Q: What is the target, and where does the binder sit?

A: It is the N-terminal domain of a bacterial Gfo/Idh/MocA-like oxidoreductase. The site spans a helix, the loop after it and neighbouring strands. Every structure and binding effect described here is predicted by computation, not measured.

Q: The target sequence is: MAGTLNWGILGTGRIAGTFARGLAASRSGRLVAVGSRTGEGAERFGEAFGVPRRHASYDALLADDGVEAVYIATPHPAHAEWAIKAAEAGKHVLCEKPLTLNHAEAMVVV

The starting minibinder, 63 residues long, is: SAEAIFDELREMKKGAASSKGPVNISFAEFVEFVKDEEDGLELLAEFNDLASEIMLIRKAANQ

The first mutant combines F27T, A45T and D49T. What do those binder residues touch?

A: F27, in helix 2, lies against target I15, T18, F19 and Y71. In helix 3, A45 meets target A25, while D49 touches S26 and R27 and hydrogen-bonds to the backbone of R27 and S28. The mutant ranks far worse than the parent sequence, the best design so far, and has no reliable pose. No single replacement can be blamed.

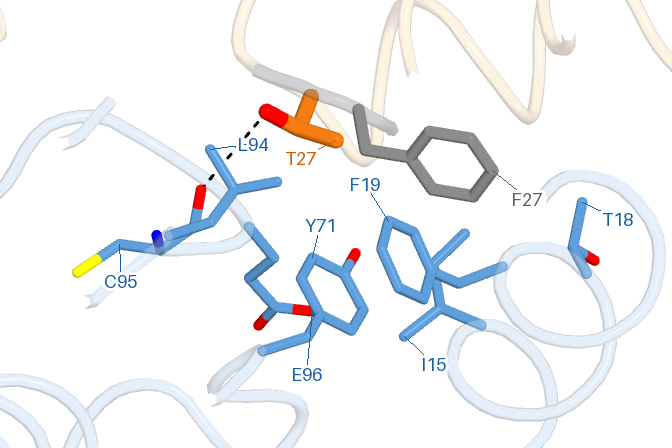
F27T beside target I15, T18, F19 and Y71, with the old side chain gray, the new one orange and target residues blue. These views use one predicted model apiece and draw its polar contacts as dashes; the text goes by what most predictions agree on, which may be fewer bonds.

Q: What about D49H alone?

A: This removes the carboxylate bonded to the target loop. It underperforms in silico, and its placement is uncertain. Histidine probably cannot accept backbone hydrogen bonds in the same geometry.

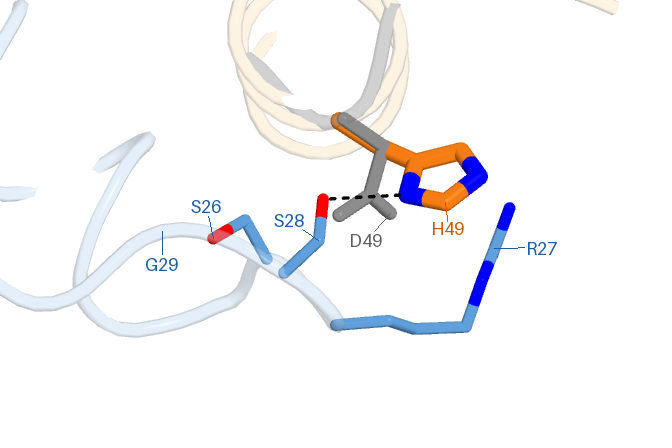
D49H with target S26, R27 and S28.

Q: And S52D, further along helix 3?

A: S52 touches target L5 and S28 and hydrogen-bonds to W7. The modelled interaction gets much weaker, with no dependable pose. A larger, charged group may be hard to bury there.

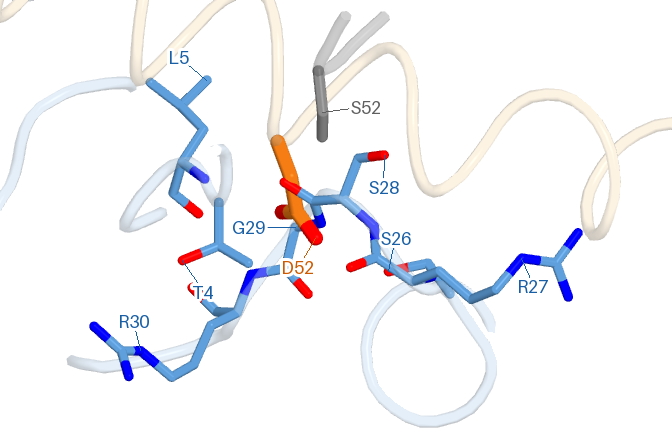
S52D, overlaid on the parent pose, near target L5 and S28.

Q: How does R58N fare?

A: R58, late in helix 3, only grazes target H92. The ranking hardly moves. Asparagine grazes H92 too, suggesting a peripheral position, though binder E53 loses its packing against target S28.

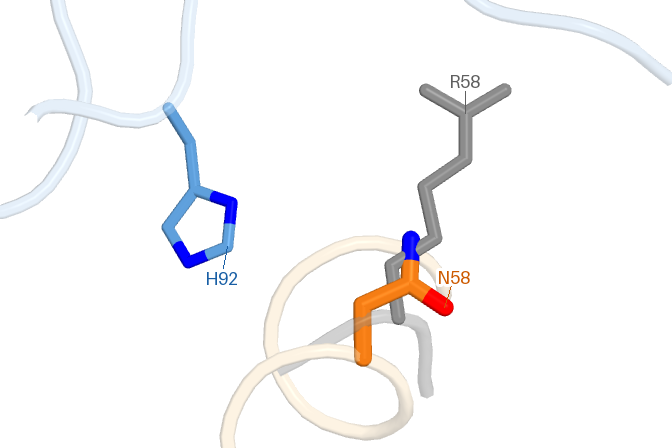
R58N beside target H92.

Q: What does F6L do in helix 1?

A: F6 has no lasting target contact. The mutant outperforms in silico and becomes the parent sequence. L6 reaches target V110, binder I25 pairs with V110's backbone, and binder N24 and V31 meet target V109 and I15, although E53 loses its packing on S28. The smaller side chain may let the target's tail settle against the binder.

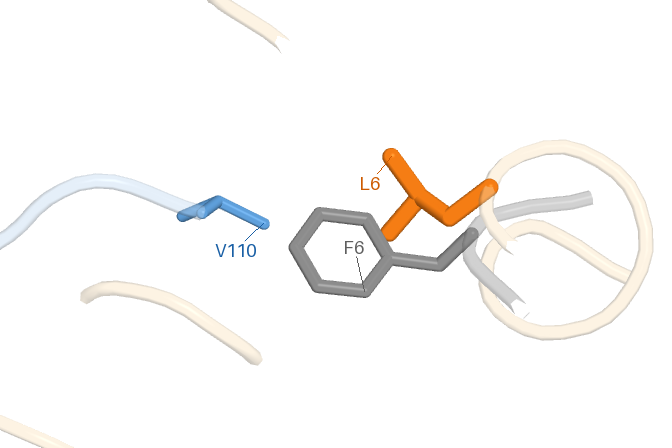
F6L beside target V110.

Q: And N48L?

A: N48, in helix 3, rests against target F19, G22 and L23. The mutant ranks about level and is set aside. Leucine keeps those partners, but the pose shifts: contacts form with target L94, E96 and G22 as those with V109 and V110 disappear. The gains and losses may cancel.

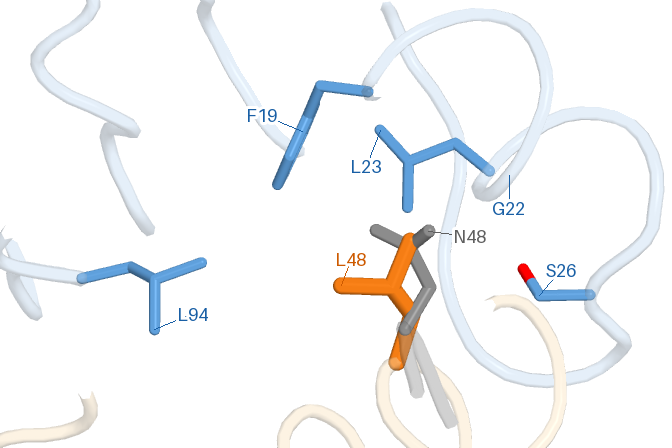
N48L with target F19, G22 and L23.

Q: What happens with D49Y?

A: The aspartate holding the backbone of target R27 and S28 gives way to an aromatic ring. The mutant ranks far worse and has no trustworthy pose. As with histidine, the loop seems to miss a compact hydrogen-bond acceptor.

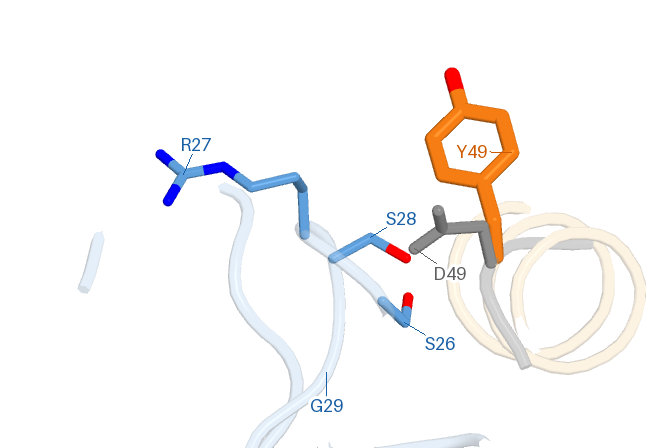
D49Y with target S26, R27 and S28.

Q: How about L56F in helix 3?

A: L56 lies against target T4 and L5. The modelled interaction weakens sharply, and no clear pose emerges. The rigid ring may be too bulky beside this strand.

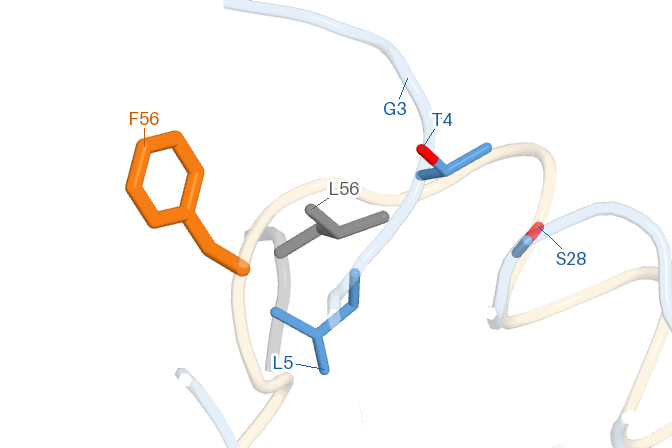
L56F, overlaid on the parent pose, near target T4 and L5.

Q: And A45V?

A: A45 now touches target A25 and S26. The mutant underperforms badly in silico, without a settled pose. The helices probably approach too closely for a branched side chain, and valine is also a poorer helix former.

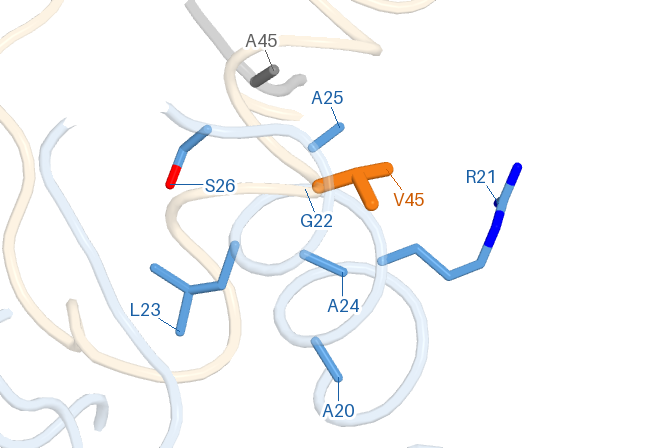
A45V, overlaid on the parent pose, near target A25 and S26.

Q: What does R58K change?

A: In this parent sequence, R58 hydrogen-bonds to the backbone of target E105 and M107. The ranking is essentially unchanged, so arginine stays. Lysine keeps the M107 bond, and binder D49 gains a salt bridge with target R27. The bond to E105 appears dispensable.

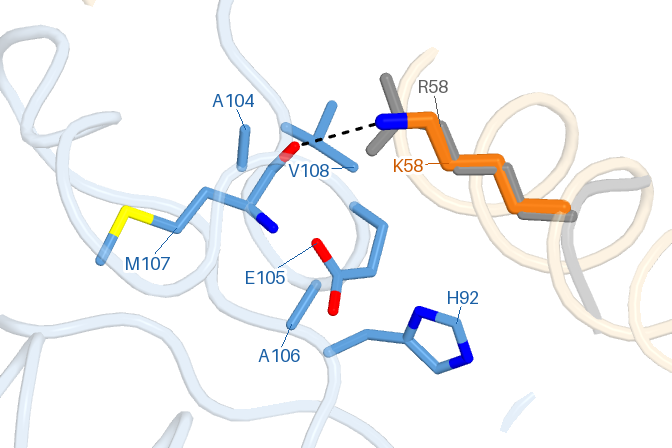
R58K with target E105 and M107.

Q: And I54R?

A: I54, in helix 3, touches target V108. The modelled interaction holds steady, and the replacement is not kept. Arginine retains that contact and bonds to V109's backbone, but binder S26 and A28 lose hydrogen bonds to target E96, perhaps offsetting the gain.

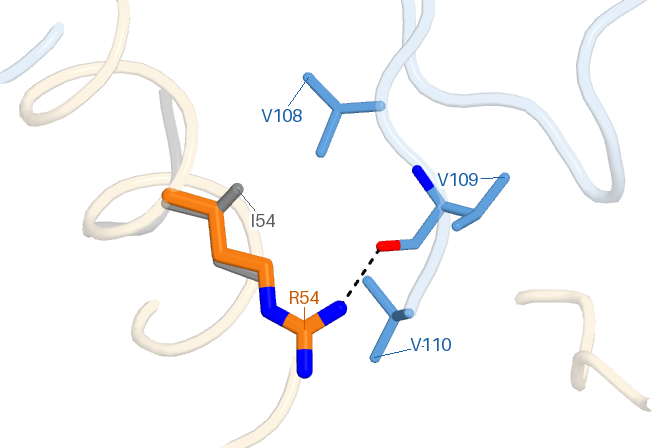
I54R with target V108 and V109.

Q: How does M55E fare next door?

A: M55 nestles among target L5, W7, A69, H92, V93, L94 and V108. The mutant ranks far worse, with no reliable placement. Burying a carboxylate in this largely hydrophobic pocket is probably costly.

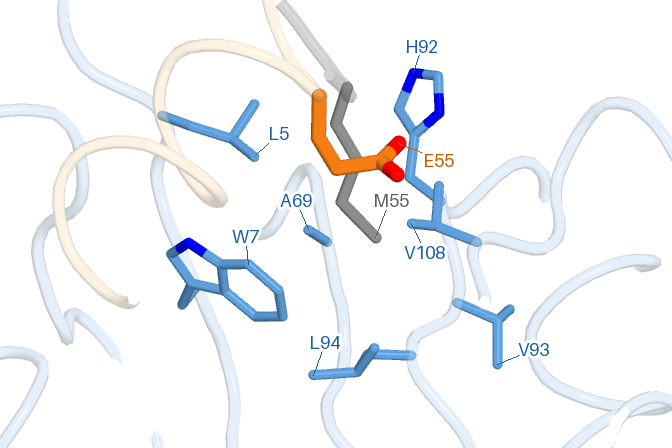
M55E, overlaid on the parent pose, among target L5, W7, H92 and L94.

Q: And L56E?

A: This replaces the leucine against target T4 and L5. The mutant outperforms by a wide margin in silico and becomes the parent sequence. E56 still touches L5, but sits near the like-charged target E68, so its own contacts do not explain the gain. Elsewhere, the V109 and V110 contacts vanish, binder E8 forms a salt bridge with target K97, P22 meets V93, and binder V23 pairs with V93's backbone. That rearrangement may be what helps.

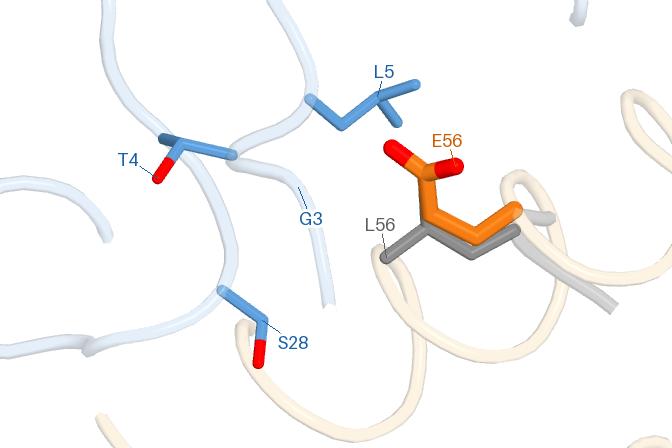
L56E with target T4 and L5.

Q: What about S52N?

A: S52 still touches target L5 and S28 and bonds to W7. The modelled interaction gets weaker. Asparagine bonds to W7, S26 and S28, but binder D49 loses its bonds to S28 and N48 its contact with F19. Even uncharged, a larger side chain seems to disturb its neighbours.

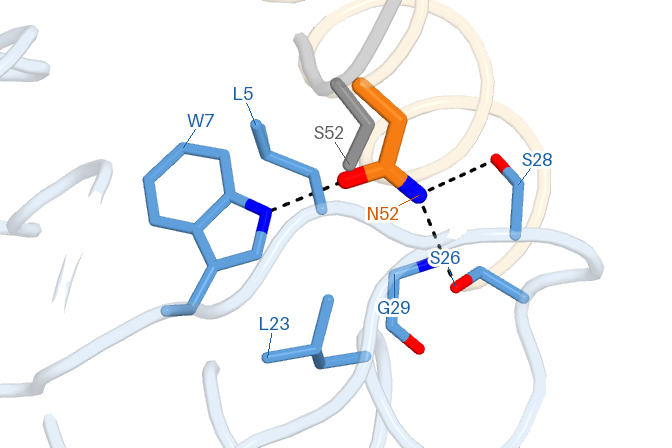
S52N with target W7, S26 and S28.

Q: What do N24S, I25L and R58H do together?

A: In the binder's strand, N24 touches target K97 and P98, while I25 meets L94 and pairs with the backbone of C95 and K97. R58 now just brushes H92. The mutant ranks far worse. S24 has only glancing contacts, L25 and H58 keep their predecessors' partners, and binder K59 reaches H92. Lost packing or leucine's lower strand preference could matter, but neither is isolated.

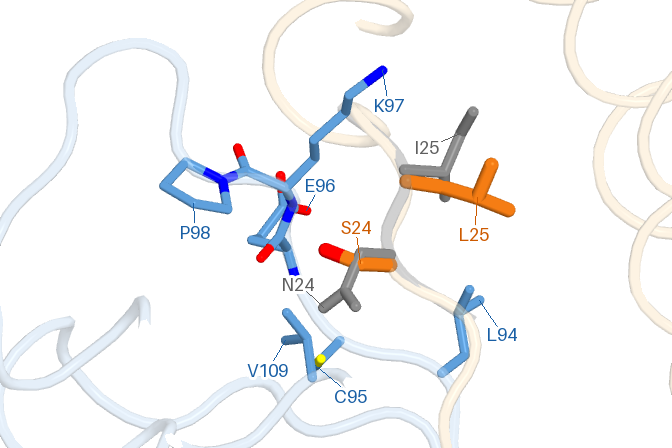
I25L and N24S with target L94, C95, K97 and P98.

Q: And F27W?

A: F27 sits against target I15, T18, F19 and Y71, its backbone bonded to E96. The mutant underperforms in silico. Tryptophan keeps all of this and adds a hydrogen bond to I15's backbone, so the contacts do not explain the drop. The larger ring may fit less comfortably.

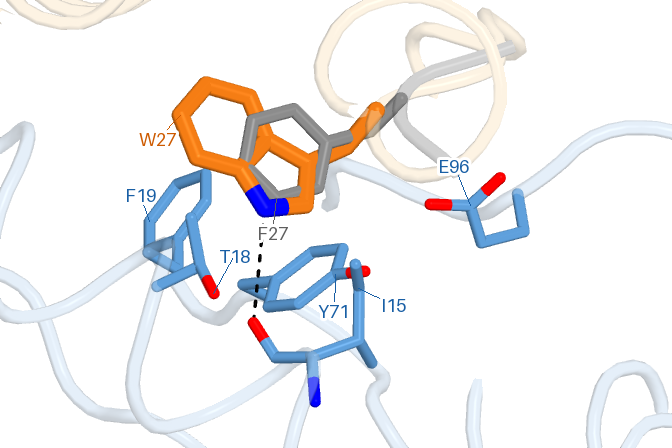
F27W among target I15, T18, F19 and Y71.

Q: How does A28V fare in helix 2?

A: A28 bonds to target E96 through its backbone. The mutant ranks much the same, leaving the parent sequence in place. Valine keeps the bond and adds contact with I15 and E96, so there seems to be room but little reward.

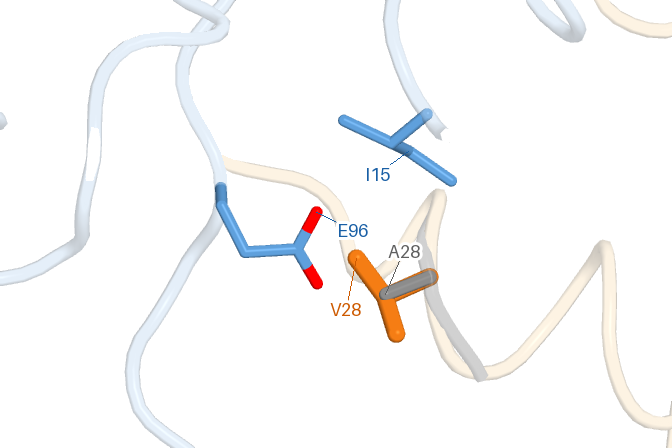
A28V with target I15 and E96.

Q: And V23I, A28V and E56L together?

A: V23 pairs with the backbone of target V93 and C95 and touches L94. A28 bonds to E96, and E56 touches L5 near E68. The modelled interaction gets stronger, and all three replacements carry forward. I23 keeps valine's contacts, V28 adds packing against I15 and E96, L56 keeps L5 without the charge repulsion, and binder E53 bonds to target S28. A28V alone was neutral, but the credit cannot be assigned. Since the strand pairing survives, it appears not to need E56 here.

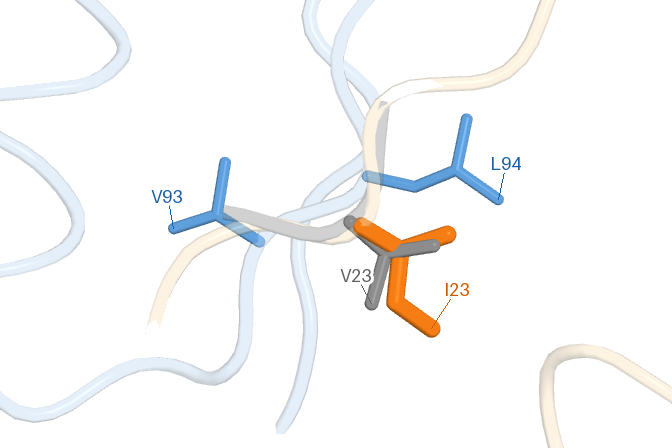
V23I with target V93 and L94.

Q: What does F47H do?

A: F47, in helix 3, only skims target F19 and L94. The mutant ranks far worse and has no dependable pose. Such light contacts do not explain this; phenylalanine may support the binder's own core.

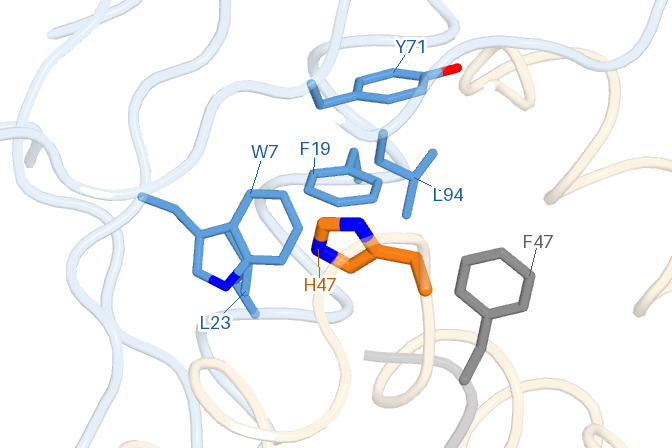
F47H, overlaid on the parent pose, near target F19 and L94.

Q: Which design is best overall?

A: The one with F6L, V23I and A28V, and leucine restored at position 56. It ranks far better than the start, and its predicted interface is confident.

Its sequence is: SAEAILDELREMKKGAASSKGPINISFVEFVEFVKDEEDGLELLAEFNDLASEIMLIRKAANQ

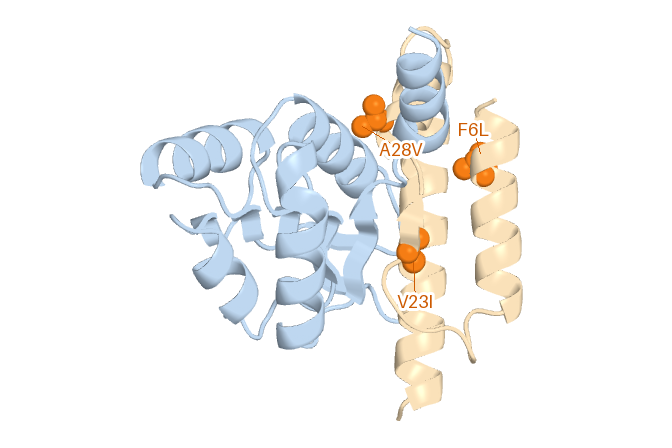
The final complex, with the target pale blue, the binder pale orange and side chains that differ from the start as orange spheres.

Q: What does this target want from a binder?

A: The predictions favor a binder strand, here with I23 and I25, that pairs with the backbone of target V93, C95 and K97 and covers L94. They favor phenylalanine at binder position 27 against the target helix, methionine at 55 in the hydrophobic pocket by W7, and aspartate at 49 for the loop backbone. Positions 45 and 52 do best small, as alanine and serine. Binder E8 and K59 add salt bridges to target K97 and E68, though neither is tested by replacement.

Binder positions 28, 48, 54 and 58 tolerate the single replacements tried, and 56 accepts leucine or glutamate, depending on context. The predictions argue against rings at 49 and 56, tryptophan at 27, more bulk at 45 or 52, a negative charge at 52 or 55, and histidine in place of F47.